# Side-chain swaps in a nanobody against the Pca regulon regulatory protein

Target, Pca regulon regulatory protein: MGRGIQSLLAVGARHTAGQRGGTVADIAADLGKDRSQVSRTLRSGQQAGFLAKTGQRTFTLDWSVLTAAQQLTVRRLQTDGTTALDRLAAATGEACFLGVLQGNSTVTIGESVPTESKLVGSWLGRPYPAYCSDAGQAMLWEASPDEIRNVFAGVDFVRHGPNTPADVGDFLGRLAAAKVRGYSVVDQEAEPGLYSLAAPIHDFKGDVVAALQIVGTRTALEPKRESCAAELLEHSRWLESRLGYRPAC

Starting nanobody (numbered sequentially, not by an antibody scheme): EVQLVESGGGLVQPGGSLRLSCAASGSISTFDEVAWYRQAPGKGRELVAGILFNGIINYADSVKGRFTISRDNAKNTLYLQMNSLRPEDTAVYYCAFKQRGFLSDEPTRYWGQGTLVTVSS

Predicted structure:
């Protein structure tokens, strides 16, 4: 890998860590290299259109690189997302969905529903309240409590099943449990007798951009929750790799 | 359960206008359909106008061109602008929200208590 590529990747790695690029000093320290060498390399990357300066001394990925990668994310969610859904549905025998967050709702953007599934109708394009959705937990458990309160500001939690969260405080407790477990478990929160699991899908920036879901009846899915969770996490990680996500070691 | 409260009804002369509002206790963007129905004395409820989850708007033939349905998702409020009112528009107007289930073909419908519109010559 050339020296220019190593410096570009070091700038990109700071975006994944939640920072907006770095200075010559930062990147030189990250790479264990001489500052004058790194300075030349970053300037060459800027001149070539791969890096931009923000403020006086900070190098970031150029907007054109971020925009191109974002367009690839959308395309791969549509194509590789379908592949993940079909494989997960075949492996579990259950209905599988790919959901995104839109405001305080989750919206289904992909589905694979085996003939043996007891779910009725297509959910493509249909919103559902994020506070009683497995995808909603997976999309939101990395957000701060204040961000979550803003998502549900002015929203009363309507009861949809015997276990629907009573309010945002109850929902926050469920997010905390799901985050520790590594996947959401939604047990009769959206509808009596309904059971579901979801895992977040991170993109190349480390942002949660979708959730992969398994949805079925409680009687069918609860007894096999652990085996379905293993399949869910396997296929979620595959899809994340297709989106360029590189989890921390 | 979602609670729906209609307002804006009243007495109006033929040719007049009214604006109905329906305030919801929960997010209205998650429903399969948000709609206005009306029930004239001695008659059944009939659909006036509805907005589907995908944004498609349907109107009853009797109100096309005179009534406009709209919503404000941020305020969780559904509106019905009624222009060129006629005596036959006299009815109790209800907002209604439809939610489909995952395991059942039968949708759940939530209804408001209604607001009276009287068009009197």

All structures and binding effects here are computed, not measured.

## 1. T30P + D105E

This variant ranks lower than the starting design, which remains the parent. In CDR1, T30 rests against the target's Y128 and P129, while proline keeps only P129. In CDR3, the longer E105 makes fuller contact with target V120. Either swap could be responsible.

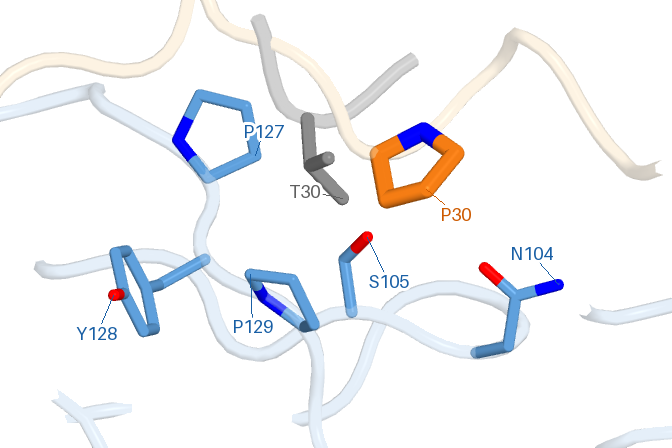
T30P near target Y128 and P129, with the old side chain gray, the new one orange and target residues blue. Only one of the repeated predictions is pictured each time, with dashes for its possible hydrogen bonds; the text follows the consensus of the predictions, so the two can differ.

## 2. T30S

Predicted affinity increases, and T30S joins the parent. Serine keeps target P129 and trades the Y128 contact for a hydrogen bond to target S105. Binder S27 and Q99 also pick up target V155 and Y128, respectively. Dropping threonine's methyl may let the loop settle more comfortably.

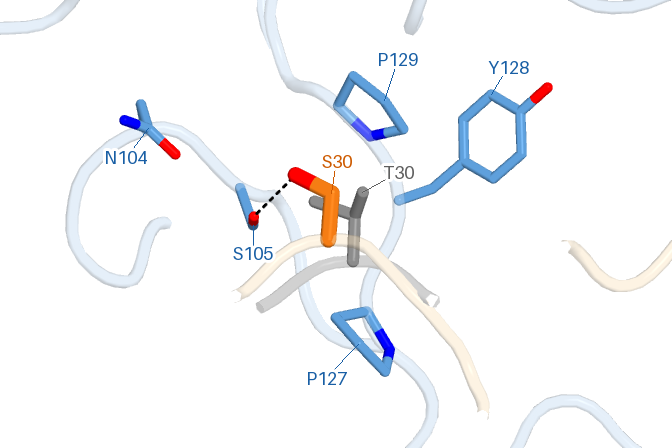
T30S beside target S105, Y128 and P129.

## 3. S27D + R100P

The pair brings a large predicted loss and is discarded. In CDR3, R100 lies against target W123 and R126 and hydrogen-bonds to the backbone of V120 and S122. Proline cannot reach that far and only grazes target Y128. In CDR1, D27 keeps target V155 but loses serine's bond to N104. The missing arginine is the likelier cause.

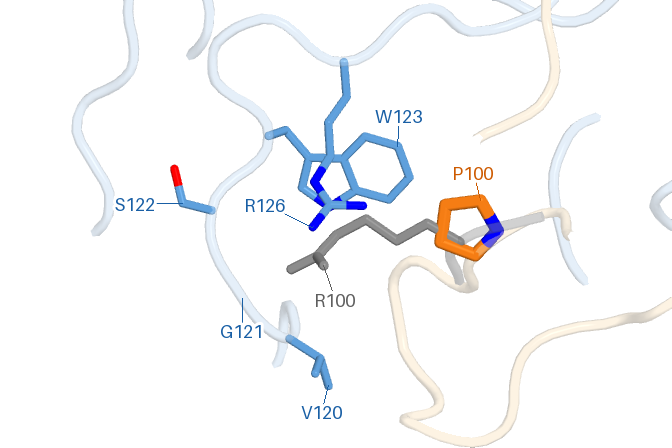
R100P near target V120, S122, W123 and R126.

## 4. S27D + P107D

These swaps are computed to be unfavorable, so the parent stays. D27 retains serine's contacts with target N104 and V155, and CDR3 position 107 makes no lasting contact either way. However, binder S30 and R100 lose their hydrogen bonds to target S105 and V120. Removing the proline may loosen CDR3.

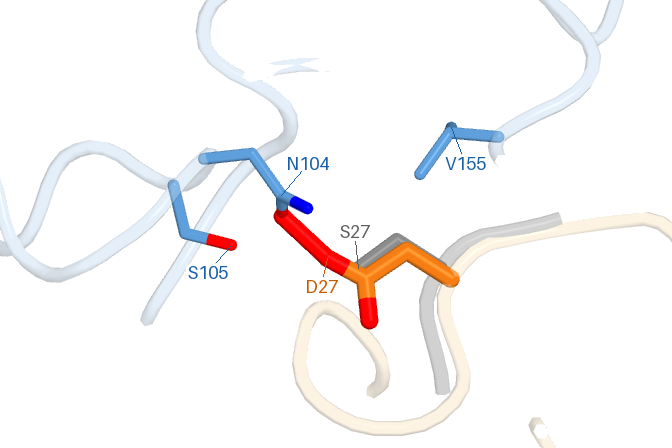
S27D beside target N104, S105 and V155.

## 5. D32G + Q99V

This variant ranks far lower and is dropped. Glycine removes the salt bridge from CDR1's D32 to target R126, while CDR3 position 99 moves from target Y128 to H160. Losing the charge pair may hurt, but its effect can't be separated from the valine's.

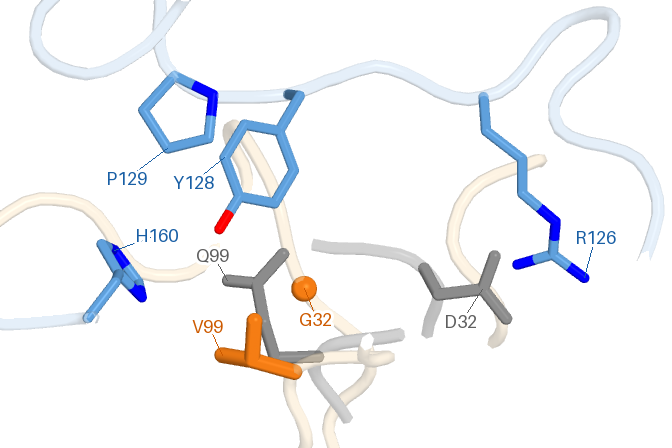
D32G and Q99V among target R126, Y128 and H160.

## 6. F53D + R100E

The combination is predicted to destabilize the complex severely and is not kept. In the parent, CDR2's F53 covers target G125, R126 and P127, and R100 also lies against R126. Acids might seem a natural match for that target arginine, but the variant has no reliable placement, so its contacts can't be read.

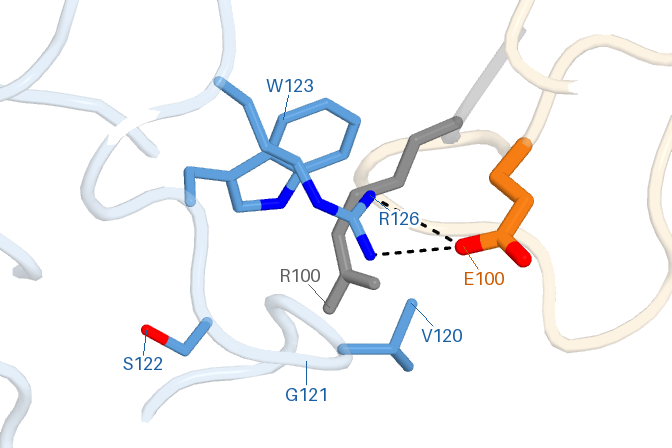
R100E near target S122, W123 and R126.

## 7. F53L

Predicted affinity decreases sharply, leaving the parent in place. Leucine is still hydrophobic, yet replacing the ring over target G125 to P127 leaves no convincing binding mode. The contacts don't explain so large an effect.

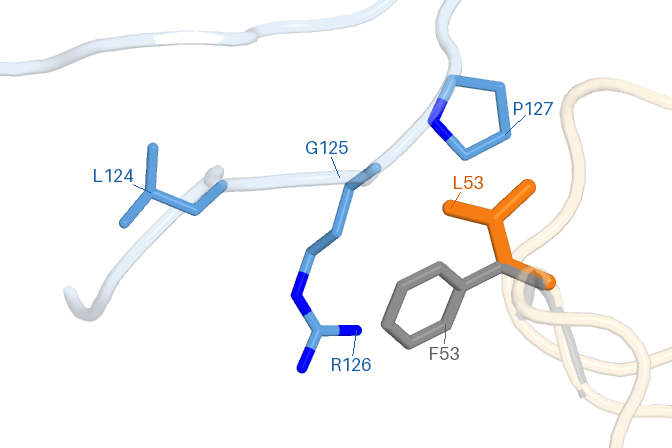
F53L, overlaid on the parent's pose, beside target G125, R126 and P127.

## 8. S30R + D32W

A large predicted loss rules this pair out. The parent's S30 bonds to target S105 and its D32 pairs with R126, whereas the variant can't be placed with confidence. Such bulky replacements may crowd CDR1 as well as removing those polar contacts.

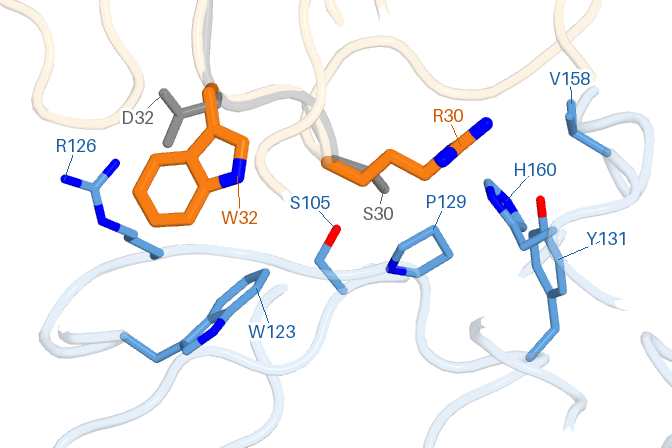
S30R and D32W, overlaid on the parent's pose, near target S105, R126 and P129.

## 9. F53N

Asparagine ranks far below the parent and is rejected. Again, no dependable pose emerges. A polar amide may suit the surface around target P127 poorly, though polarity can't explain leucine's similar result.

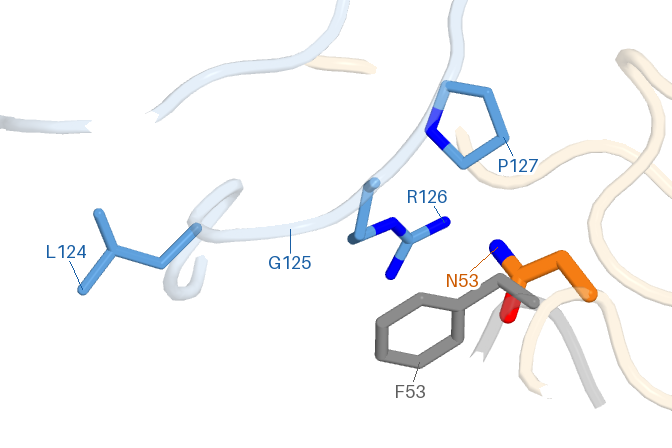
F53N beside target G125, R126 and P127.

## 10. S27D + G101S

This pair gives a predicted gain and becomes the parent. In CDR3, G101 only brushes the target, whereas serine hydrogen-bonds to target E191. D27 keeps target V155 and exchanges the N104 bond for a backbone pairing with D156.

Nearby contacts rearrange too. Binder E1, F31 and N76 engage target R159, V158 and D156, respectively, while binder V2, S25 and S30 give up contacts. The new serine bond is a plausible contributor, but neither swap is tested alone.

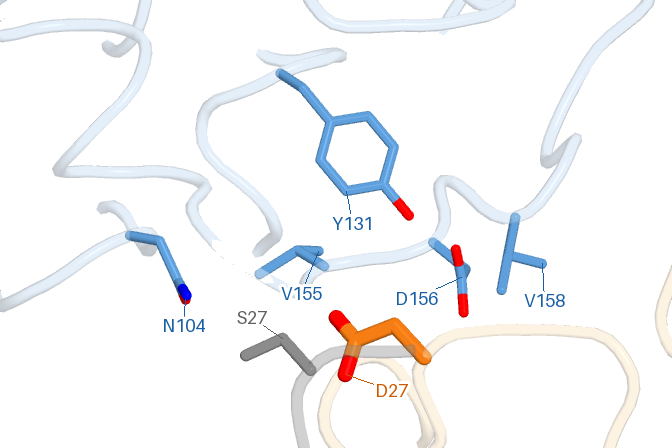
S27D near target N104, V155 and D156.

## 11. F53A

Predicted affinity is essentially unchanged, and the parent keeps F53. Alanine touches target P127 but not R126. Binder D32 loses its salt bridge, and F31 gains target H160. Apparently neither the ring nor the salt bridge is essential in this parent, which differs from the one that received leucine and asparagine.

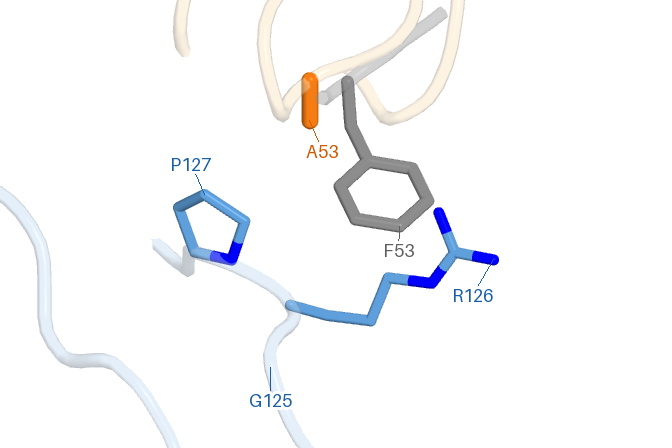
F53A beside target R126 and P127.

## 12. L103R

This swap is computed to be strongly unfavorable and is left behind. In CDR3, L103 sits against target G193 and L194, with its backbone bonded to E191. Arginine keeps these contacts and adds a bond to the backbone of target P192, but binder E1, D27 and F31 lose contacts along target D156 to R159. A charge at this partly nonpolar spot may unsettle the wider fit.

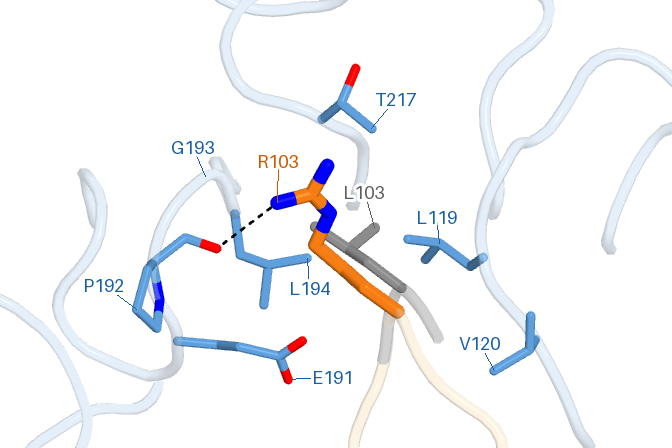
L103R near target E191, P192, G193 and L194.

## 13. F53I + L103F

The variant ranks about level with the parent, which stays. I53 keeps target R126 and P127. F103 retains target L194, gives up E191 and G193, and reaches K118, L119, G216 and T217. The new packing may offset what is lost, or the swaps may offset each other.

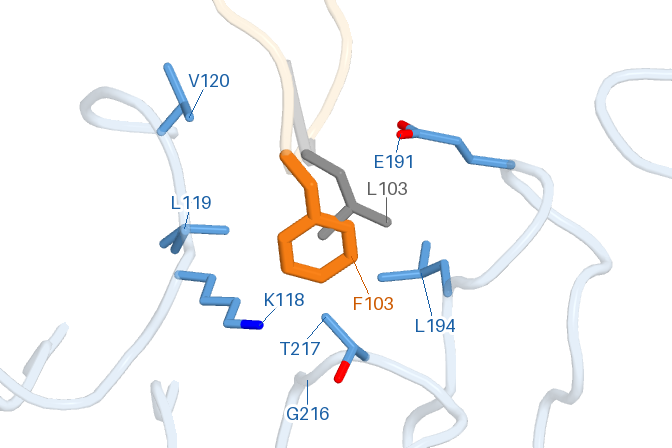
L103F among target K118, L119, L194 and T217.

## 14. F102W

There is no clear predicted change, so F102 stays. This CDR3 ring nestles among target W123, Y128, E191 and L194. Tryptophan preserves the backbone bonds to V120 and E191 and the packing against W123 and L194, while shifting its other packing to target F97, L119 and V215. The pocket seems to accept a larger aromatic without rewarding it.

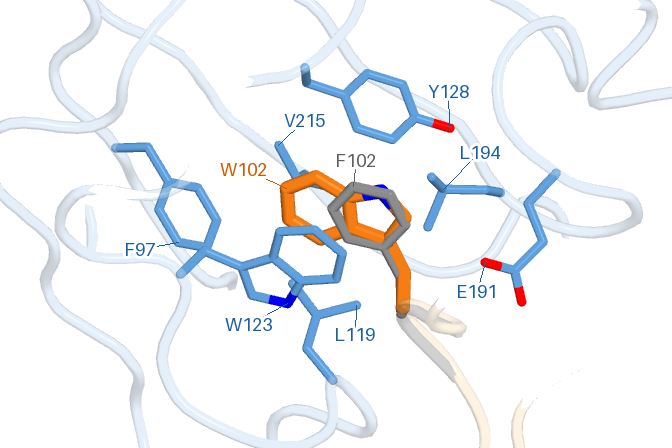
F102W among target F97, L119, W123, L194 and V215.

## 15. R100G

Glycine causes a steep predicted loss and is not adopted. The bond to the backbone of target S122 disappears, packing against W123 and R126 fades, and the nanobody shifts. Arginine's reach and hydrogen bonding appear to outweigh any repulsion from target R126, although glycine's flexibility may also hurt.

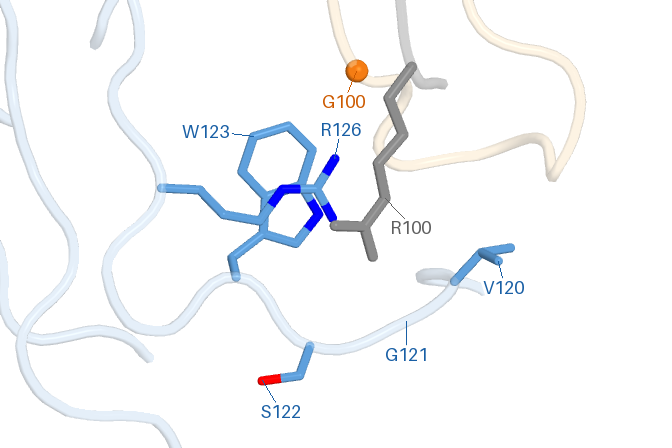
R100G near target S122, W123 and R126.

## 16. S104G

Predicted affinity decreases markedly, so the parent keeps its serine. Either residue at this CDR3 position only skims target V120, so local contacts don't explain the drop. Binder E1, D27 and F31 lose contacts along target D156 to R159, perhaps because a more flexible loop changes how the nanobody sits.

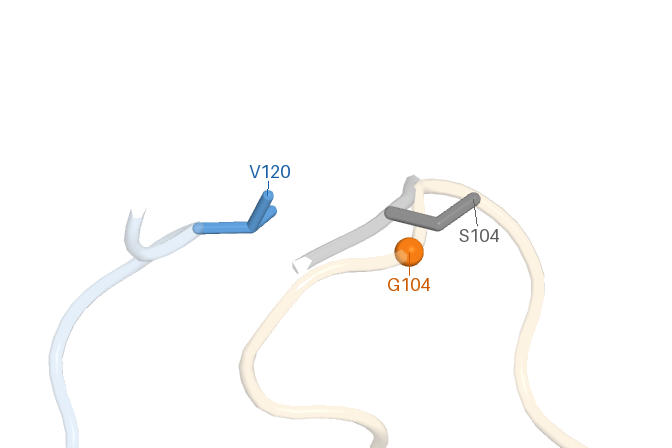
S104G beside target V120.

## 17. S101N + F102E

These swaps are predicted to destabilize the complex badly and are discarded. In the parent, S101 bonds to target E191 and F102 fills the neighboring pocket; the variant has no trustworthy pose. An acid among hydrophobic residues and next to E191 is probably costly, though asparagine may contribute.

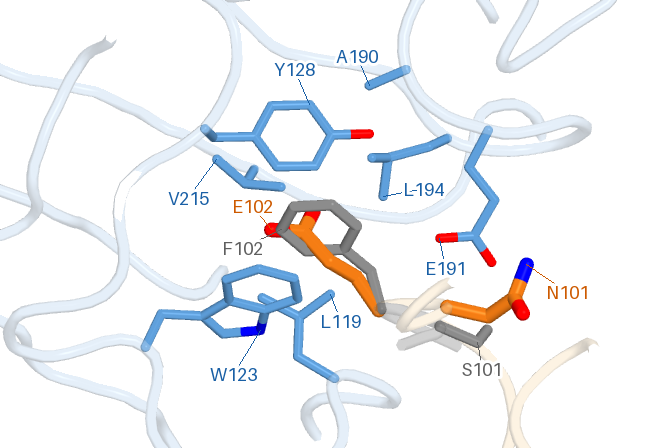
S101N and F102E near target W123, Y128, E191 and L194.

## What the predictions favor

The best design is variant 10, carrying S27D + T30S + G101S. It ranks far above the start, with a moderately confident predicted interface.

Final sequence: EVQLVESGGGLVQPGGSLRLSCAASGDISSFDEVAWYRQAPGKGRELVAGILFNGIINYADSVKGRFTISRDNAKNTLYLQMNSLRPEDTAVYYCAFKQRSFLSDEPTRYWGQGTLVTVSS

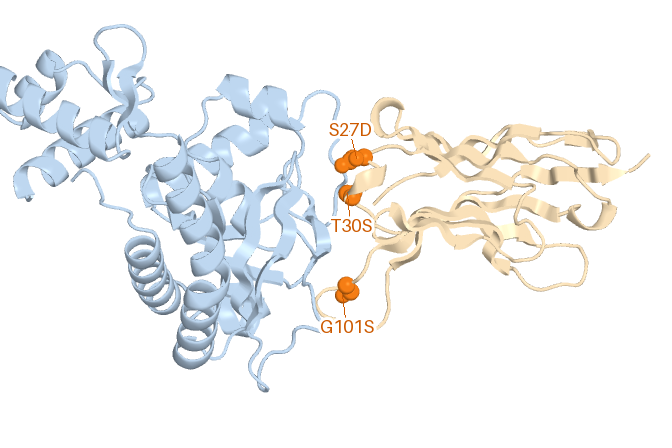
The final complex, with the target pale blue, the binder pale orange and side chains that differ from the start as orange spheres.

The predictions favor an interface centered on CDR3. Keep R100 against target W123 and R126, and an aromatic at 102 in the pocket by W123 and L194. Position 103 suits a hydrophobic side chain next to target L194. Serine at 101 supplies a hydrogen bond to target E191, though its gain is seen only together with D27.

In CDR1, the predictions favor a small serine at 30 near target P129, and accommodate D27 along V155 and D156. D32 pairs with target R126, although that bridge can be lost without a net predicted cost. In CDR2, phenylalanine is the safe choice over target P127, but no simple size rule fits position 53.

Avoid glycine at binder positions 100 and 104, and arginine at 103. Be wary of leucine or asparagine at 53, and of changes tested only in lower-ranking pairs, such as acids at 100 or 102 and bulky residues at 30 and 32.